Side-chain swaps in a minibinder against a Nocardioides DUF3060 protein

The target is a DUF3060 domain-containing protein from Nocardioides.

Target sequence: MNARRMSGAVAFACVAASLNACGAQAIDGGDATVLIAERADGGMDALLEGTLRVVDGCLGITEATTHRDTVVVWPHGTEVTNDDPTTIALHGVGEIAVGDDVSVAGGVDRSNTGQVGGLTVPVYCDSGEIWLAR

Starting binder sequence: SEAEELVAILAERQAGRTPLSPEEFRTILRRLAAAFAGSRERVANFGELDRMVGRGGERMEPLTLLPLVVKTVAVILSRNGVPEAERLREALAA

The predicted pose of the binder on its target:
């Protein structure tokens, strides 16, 4: 009996058979799916500045200067804290909600592994360049 | 074929800016998955879109959801050069 509770948790992770059980996750944020990277050592040093927006059903940024919408894979440890409106807690920044100004370091993912930050991007928001935030 | 009929429905709704309900979209997506059952990739991609519509579709504005579903179906179909994808792209461009 004693270990049955732990068995349930392990079985859930195994049954999920998805990348969200391995660190990278696609989390339901209400209006947007929030894409969260696996843990990584460092990252790219470019800057994306703009407004937190829903981009093709995923949480991203409308860039301030170009007005281009960019899907973002958020750093490991990012949490969804509200789903109406979609709100995340970003380490070193605090809570930001859809409509807030935001600035993130990172860069356009150029790996050819089929994944961004360890995540297979959902087909509905995988239509352009993806920003891997650090 | 059934695939052509389902694509025609989506294209006509997009061109007319006449959204379907989330459940009507899910019915179409499940029928598209069945029509393309020979492709594991397409079945999986239609399933992913179906789940997104079921999870968040009612929270999304209908005129936002419509082109997202139509564009995503076009992407899924175009990955193997399926001609029906062009009909959807034309509707999106109109």
């Amino acid at each position: 009996m004693n270990a049955r509770r732990m068995s349930g948790a392990v079985a859930f992770a195994c049954v999920a058979a998805s990348l969200n059980a391995c660190g990278a996750q696609a989390i339901d944020g209400g209006d947007a799916t929030v894409l969260i990277a696996e843990r990584a050592d460092g990252g790219m040093d470019a800057l994306l500045e703009g407004t937190l927006r829903v981009v093709d059903g995923c949480l991203g940024i409308t860039e301030a200067t170009t007005h281009r919408d960019t899907v973002v894979v958020w750093p490991h440890g990012t949490e969804v804290t509200n789903d109406d409106p979609t709100t995340i807690a970003l380490h070193g920044v605090g809570e930001i909600a859809v409509g807030d100004d935001v600035s993130v370091a990172g860069g356009v993912d150029r790996s050819n592994t089929g994944q961004v930050g360890g995540l297979t991007v959902p087909v509905y928001c995988d239509s352009g360049e993806i920003w891997l935030a650090r | 074929s059934e695939a052509e009929e389902l694509v025609a429905i989506l294209a006509e709704r997009q061109a007319g800016r006449t959204p379907l309900s989330p459940e009507e979209f899910r019915t179409i997506l499940r029928r598209l998955a069945a029509a393309f059952a020979g492709s594991r990739e397409r079945v999986a991609n239609f399933g992913e879109l179906d789940r997104m519509v079921g999870r968040g579709g009612e929270r999304m504005e209908p005129l936002t959801l419509l082109p997202l579903v139509v564009k995503t179906v076009a992407v899924i179909l175009s990955r193997n050069g399926v001609p029906e994808a062009e009909r959807l792209r034309e509707a999106l461009a109109a």

All structures and binding effects described here are computed predictions, and none has been tested by experiment.

1. The starting binder is the first baseline, the best design so far. Its Leu68 rests against the target's Asp56. Is any binding benefit predicted from the swap L68S? None; it is a large predicted liability. No reliable bound arrangement emerges, possibly because small, polar serine cannot replace leucine's packing.

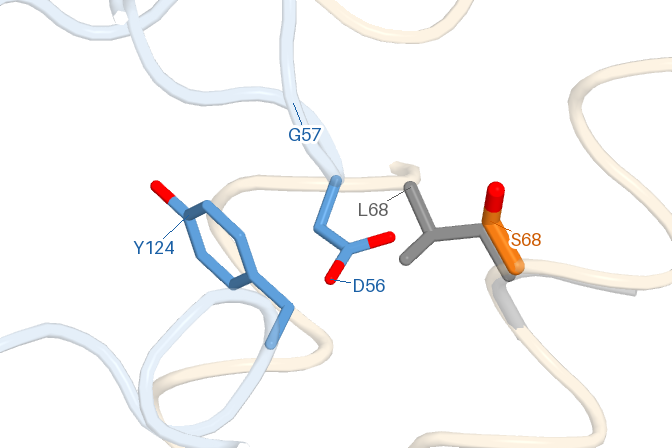
L68S overlaid on the baseline pose near target Asp56, Gly57 and Tyr124, with the old side chain gray, the new one orange and target residues blue. Each close-up shows one of several predicted models, with close polar atoms joined by dashes; the text counts only contacts that most of the models share.

2. The binder's Arg55 packs and forms a salt bridge with target Asp28, and hydrogen-bonds to target Thr33 and Tyr124. Is the R55Y variant predicted to bind less well than the baseline? No, comparable binding is expected, and the baseline keeps arginine. Tyrosine preserves the hydrogen bonds and lies against target Asp28 and Thr33, which may offset the lost salt bridge.

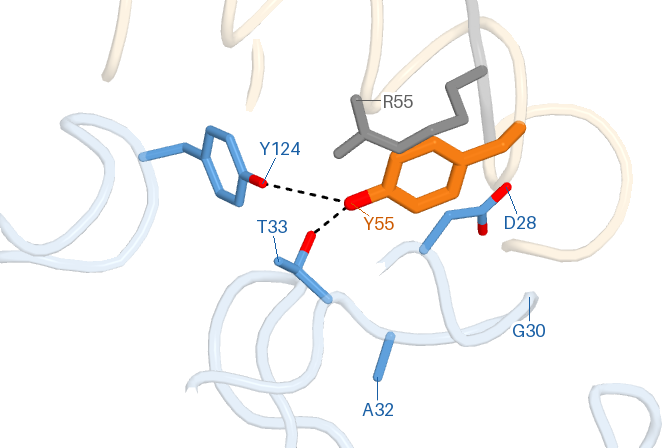
R55Y with target Asp28, Thr33 and Tyr124.

3. This round combines R55Y, R59K, M60E and K71L. Binder Arg55, Arg59 and Lys71 form salt bridges with target Asp28, Asp83 and Asp56, respectively, while Met60 grazes target Asp31 and Gly57. Would the variant be expected to bind better or worse than the baseline? Far worse, by prediction, with no dependable placement on the target. Since R55Y alone is tolerated, the other swaps are suspects, perhaps for making the binder less positive opposite an acidic surface.

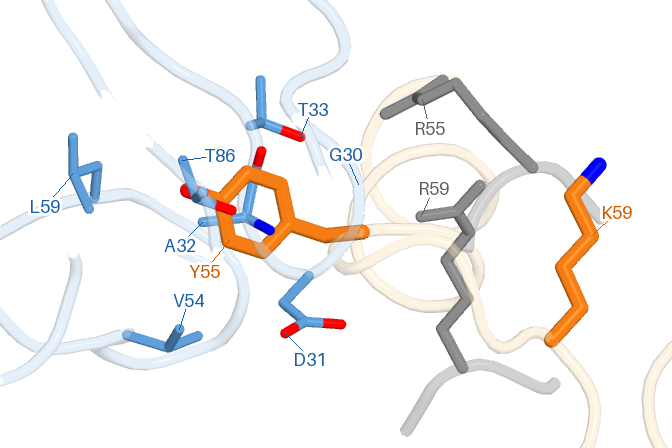
R55Y and R59K overlaid on the baseline pose near target Gly30, Asp31 and Thr33.

4. Binder Glu48 contacts target Pro122 and the Val123 backbone, Arg55 pairs with target Asp28, Leu68 meets target Asp56, and Val75 brushes target Val123. Do E48R, R55A, L68Y and V75S together reduce predicted affinity? Yes, sharply. The modeled complex is uncertain, plausibly because several contacts are disturbed at once, and no single swap can be blamed.

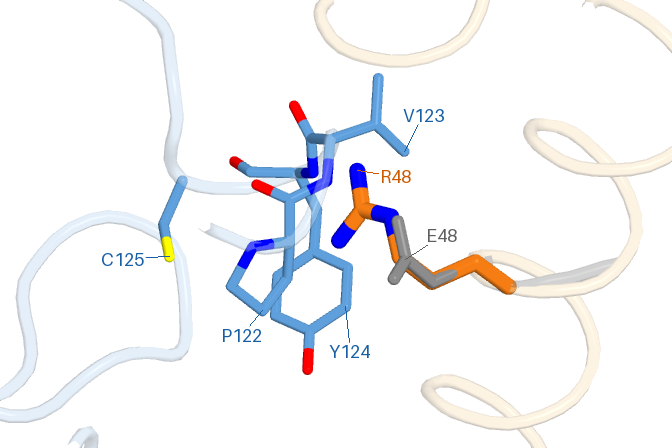
E48R overlaid on the baseline pose near target Pro122, Val123 and Tyr124.

5. The binder's Thr72, on helix 4, sits against target Val123 and Tyr124. Is any binding benefit expected from T72V? None; it is a severe predicted liability, and the variant finds no convincing position. Valine is about the same size but has a methyl in place of the hydroxyl, so polarity may matter here, although threonine's contacts do not show why.

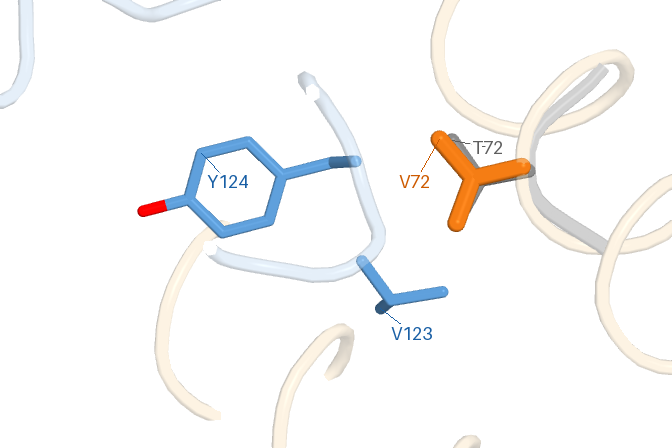
T72V overlaid on the baseline pose near target Val123 and Tyr124.

6. Binder Met52, Thr72 and Ile76 pack around the target's Val123–Tyr124 stretch, with Val75 at the fringe. Is weaker binding expected with M52N, T72F, V75L and I76R? Yes, much weaker binding is predicted. New contacts cannot be assigned reliably, but added bulk and charge may spoil the fit around these largely nonpolar target side chains.

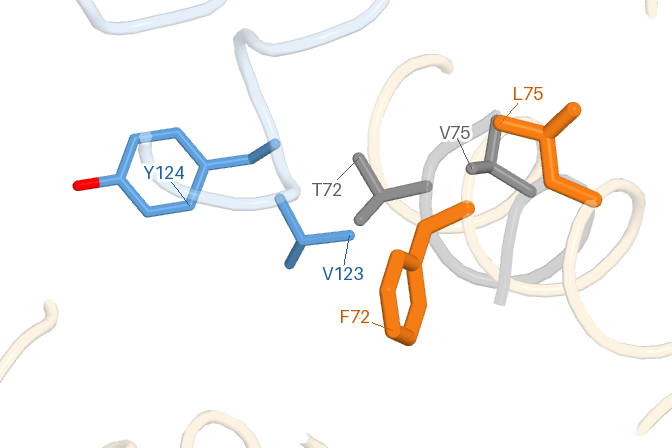
T72F and V75L overlaid on the baseline pose near target Val123 and Tyr124.

7. Binder Glu48 contacts target Pro122 and Val123, Arg55 pairs with target Asp28, and Leu68 and Lys71 both meet target Asp56. Is a variant with E48I, R55D, L68Q and K71R expected to bind better or worse? Much worse than the baseline, the prediction says, and its placement is unresolved. Repulsion between the new Asp55 and target Asp28 is one possible cause among several.

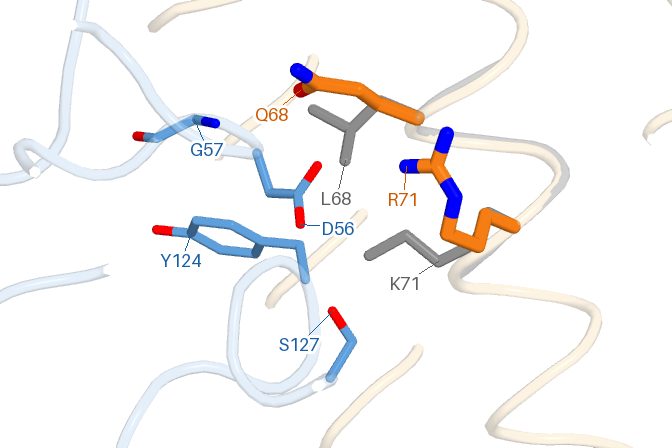
K71R and L68Q overlaid on the baseline pose near target Asp56, Tyr124 and Ser127.

8. L68F puts an aromatic ring where the binder's Leu68 meets target Asp56. Does it reduce predicted affinity? Yes, greatly, leaving no trustworthy complex. With both smaller serine and larger phenylalanine faring poorly, this site seems to depend on leucine's particular size and shape.

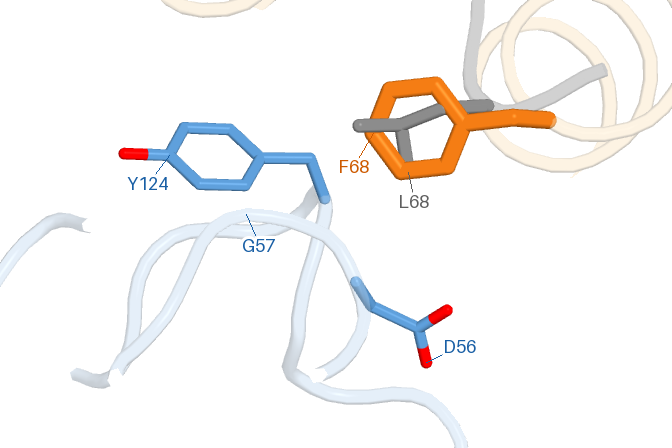
L68F with target Asp56, Gly57 and Tyr124.

9. The binder's Ala44, on helix 3, makes no lasting contact with the target. Is any binding benefit expected from A44E? Yes, a large predicted benefit, and this variant becomes the baseline. Glu44 has no consistent target partner either, and binder Arg55 loses its hydrogen bonds to target Thr33 and Tyr124. The contacts do not explain the gain; an indirect effect on the helix is conceivable.

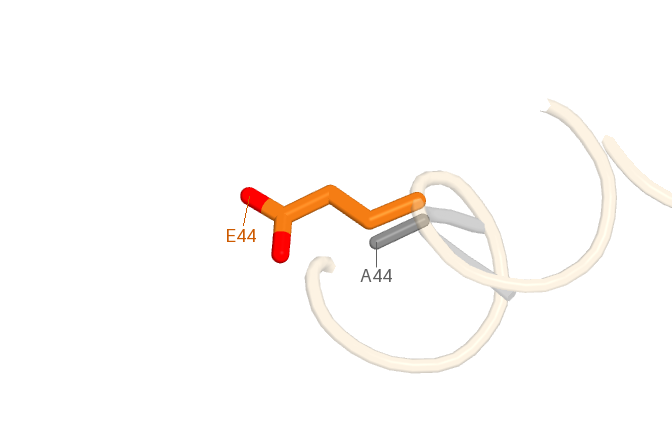
A44E, with no target residue near enough to be drawn.

10. In this baseline, binder Asn45 and Thr72 lean on target Val123, Lys71 hydrogen-bonds to the target's Tyr124 backbone, and Arg79 skims target Val123 and Asp126. Is poorer binding predicted with N45S, K71V, T72M and R79Y? Yes, far poorer binding is expected, with no clear docking position. Valine cannot supply lysine's hydrogen bond and methionine may crowd the interface, though neither effect is isolated.

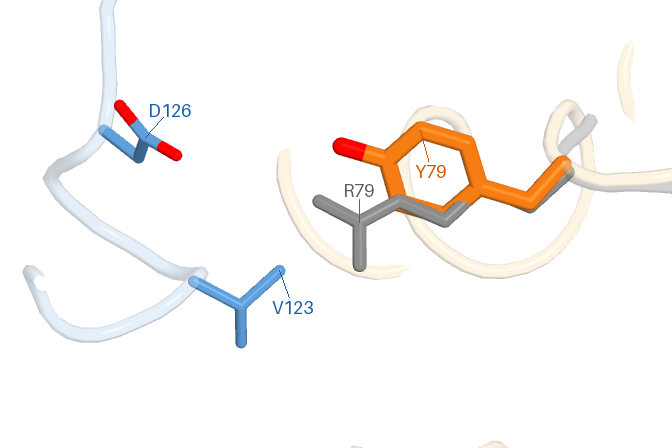
R79Y overlaid on the baseline pose near target Val123 and Asp126.

11. The binder's Val75 makes only glancing contact with target Val123. Would the V75E variant be expected to bind better or worse than the baseline? Far worse, as modeled. Glu75 still only grazes that valine, while binder Arg59 loses a salt bridge to target Asp31 and Arg55 regains its hydrogen bonds to target Thr33 and Tyr124. A negative charge may be unwelcome near the target's Asp126 and neighboring backbone carbonyls.

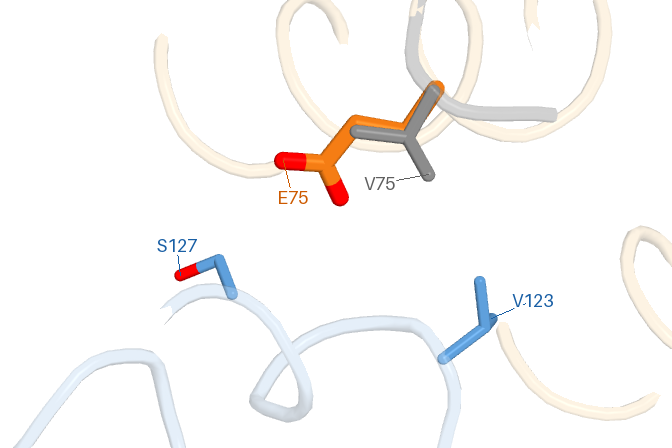
V75E with target Val123 and Ser127.

12. Binder Glu48 and Lys71 hydrogen-bond to the target backbone at Val123 and Tyr124, respectively; Leu49 lies against target Tyr124, and Gly56 just reaches target Gly30 and Asp31. Do E48L, L49V, G56T and K71R reduce predicted affinity? Yes, by a wide margin. Binder Arg71 keeps the backbone bond and engages target Asp56 and Ser127, Arg79 pairs with target Asp126, and Arg55 recovers its hydrogen bonds. Yet the binder's Leu48, Val49 and Thr56 hardly touch the target, so the losses at positions 48 and 49 may outweigh those additions.

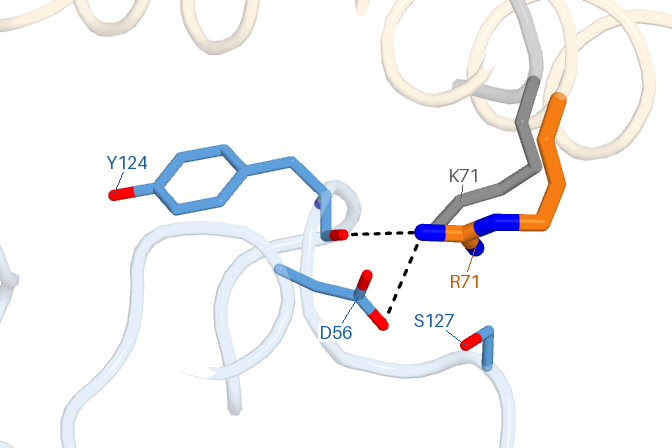
K71R with target Asp56, Tyr124 and Ser127.

13. Binder Glu48 and Lys71 hold the target's Val123–Tyr124 backbone, Arg59 pairs with target Asp31, and Arg79 brushes target Val123 and Asp126. Is any binding benefit expected from E48R, R59L, K71S and R79A? None; the set is a major predicted liability, without a credible complex. Removing basic side chains near the target's aspartates may contribute.

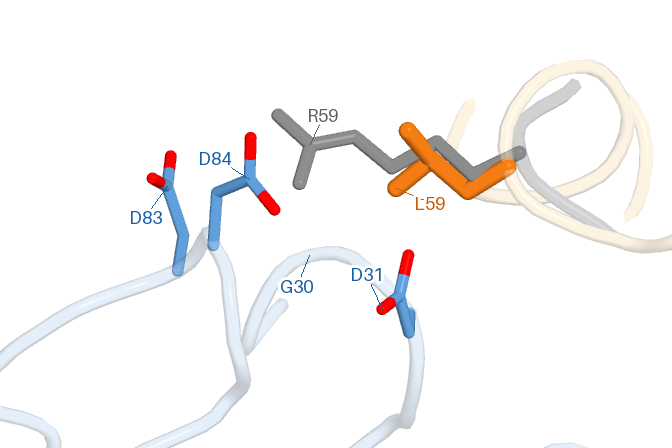
R59L overlaid on the baseline pose near target Gly30, Asp31 and Asp83.

14. Binder Leu49 and Lys71 contact target Tyr124, while Ile76 and, marginally, Val75 meet target Val123. Are L49F, K71R, V75I and I76F together expected to weaken binding? Yes, a steep decline is predicted, and the bound geometry is uncertain. Every swap enlarges a side chain, so crowding around this target loop is a reasonable guess.

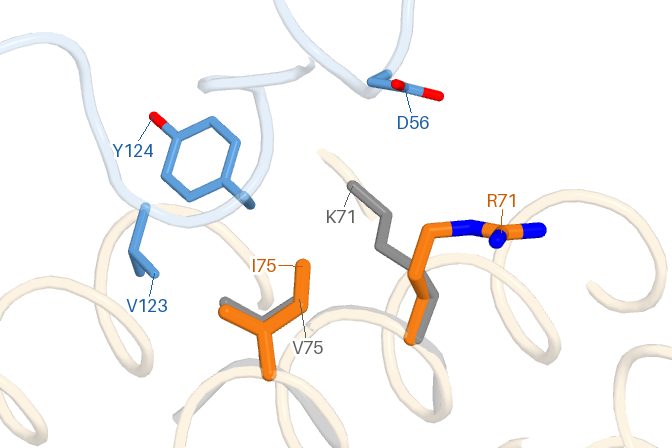
K71R and V75I overlaid on the baseline pose near target Asp56, Val123 and Tyr124.

15. Binder Asn45 rests on target Val123, Val75 grazes it, Gly56 skims target Gly30 and Asp31, and Pro67 has no stable target contact. Is a variant with N45H, G56R, P67R and V75K expected to bind better or worse? Better, by prediction, and it becomes the baseline. Arg56 forms a salt bridge with target Asp28, packs along target Asp31 to Thr33, and hydrogen-bonds to target Thr33 and the Gly30 and Gly57 backbones. Lys75 bonds to the target backbone at Val123 and Asp126, His45 and Glu48 pack against target Val123, and Arg67 stays unengaged. Target Tyr124 gains a hydrogen bond from binder Arg55 but loses its contacts with binder Leu49 and Lys71, and binder Arg59 packs less against target Asp31. The long, positive Arg56 and Lys75 plausibly suit this oxygen-rich surface, though no swap is tested alone.

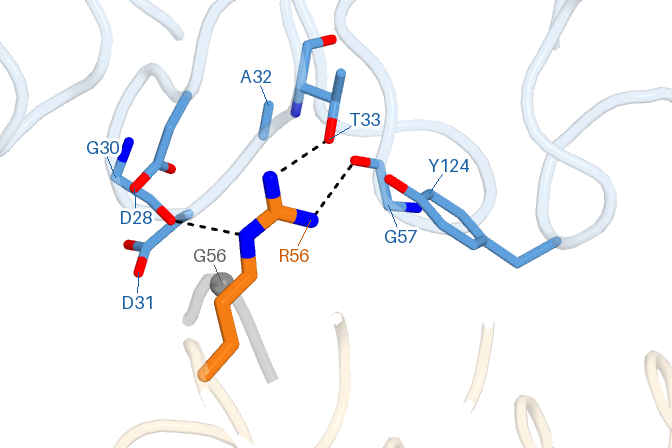
G56R with target Asp28, Gly30, Asp31, Thr33 and Gly57.

16. The binder's Ile76 nestles against target Val123. Does I76R reduce predicted affinity? Yes, drastically, so isoleucine stays. No reliable complex forms in the model, probably because a charged side chain is a poor partner for nonpolar valine.

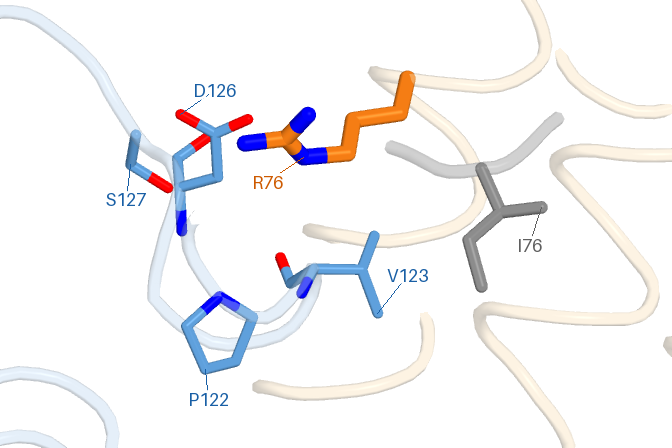
I76R overlaid on the baseline pose near target Pro122, Val123 and Asp126.

The best design overall comes from round 15. It carries A44E, N45H, G56R, P67R and V75K, has a confidently modeled interface, and is predicted to bind far better than the starting binder.

Final binder sequence: SEAEELVAILAERQAGRTPLSPEEFRTILRRLAAAFAGSRERVEHFGELDRMVGRRGERMEPLTLLRLVVKTVAKILSRNGVPEAERLREALAA

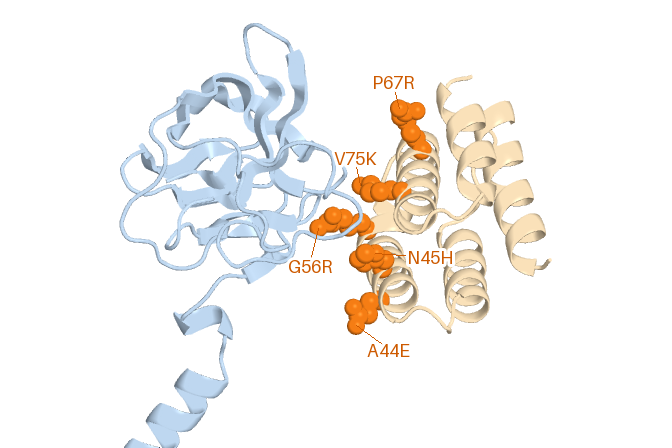
The whole final complex, with the target pale blue, the binder pale orange and side chains that differ from the start as orange spheres.

The predictions favor a binder whose helices 3 and 4 fit closely around the target's Pro122–Tyr124 loop. Binder His45, Glu48, Met52, Thr72 and Ile76 supply that packing, and Glu48 and Lys75 hydrogen-bond to the loop's backbone. Single swaps support keeping small, polar Thr72, nonpolar Ile76 and, opposite target Asp56, medium-sized Leu68.

Around this core, the predictions favor long, positive side chains: binder Arg56, Arg59, Lys71 and Arg79 pair with target Asp28, Asp31, Asp56 and Asp126, respectively, although these positions are only varied in groups. Binder position 55 accepts arginine or tyrosine in the starting design, and glutamate is favored at 44 for reasons the contacts leave open. The changes to avoid are serine or phenylalanine at 68, valine at 72, negative charge at 75 and arginine at 76, and probably also enlarging several core side chains together.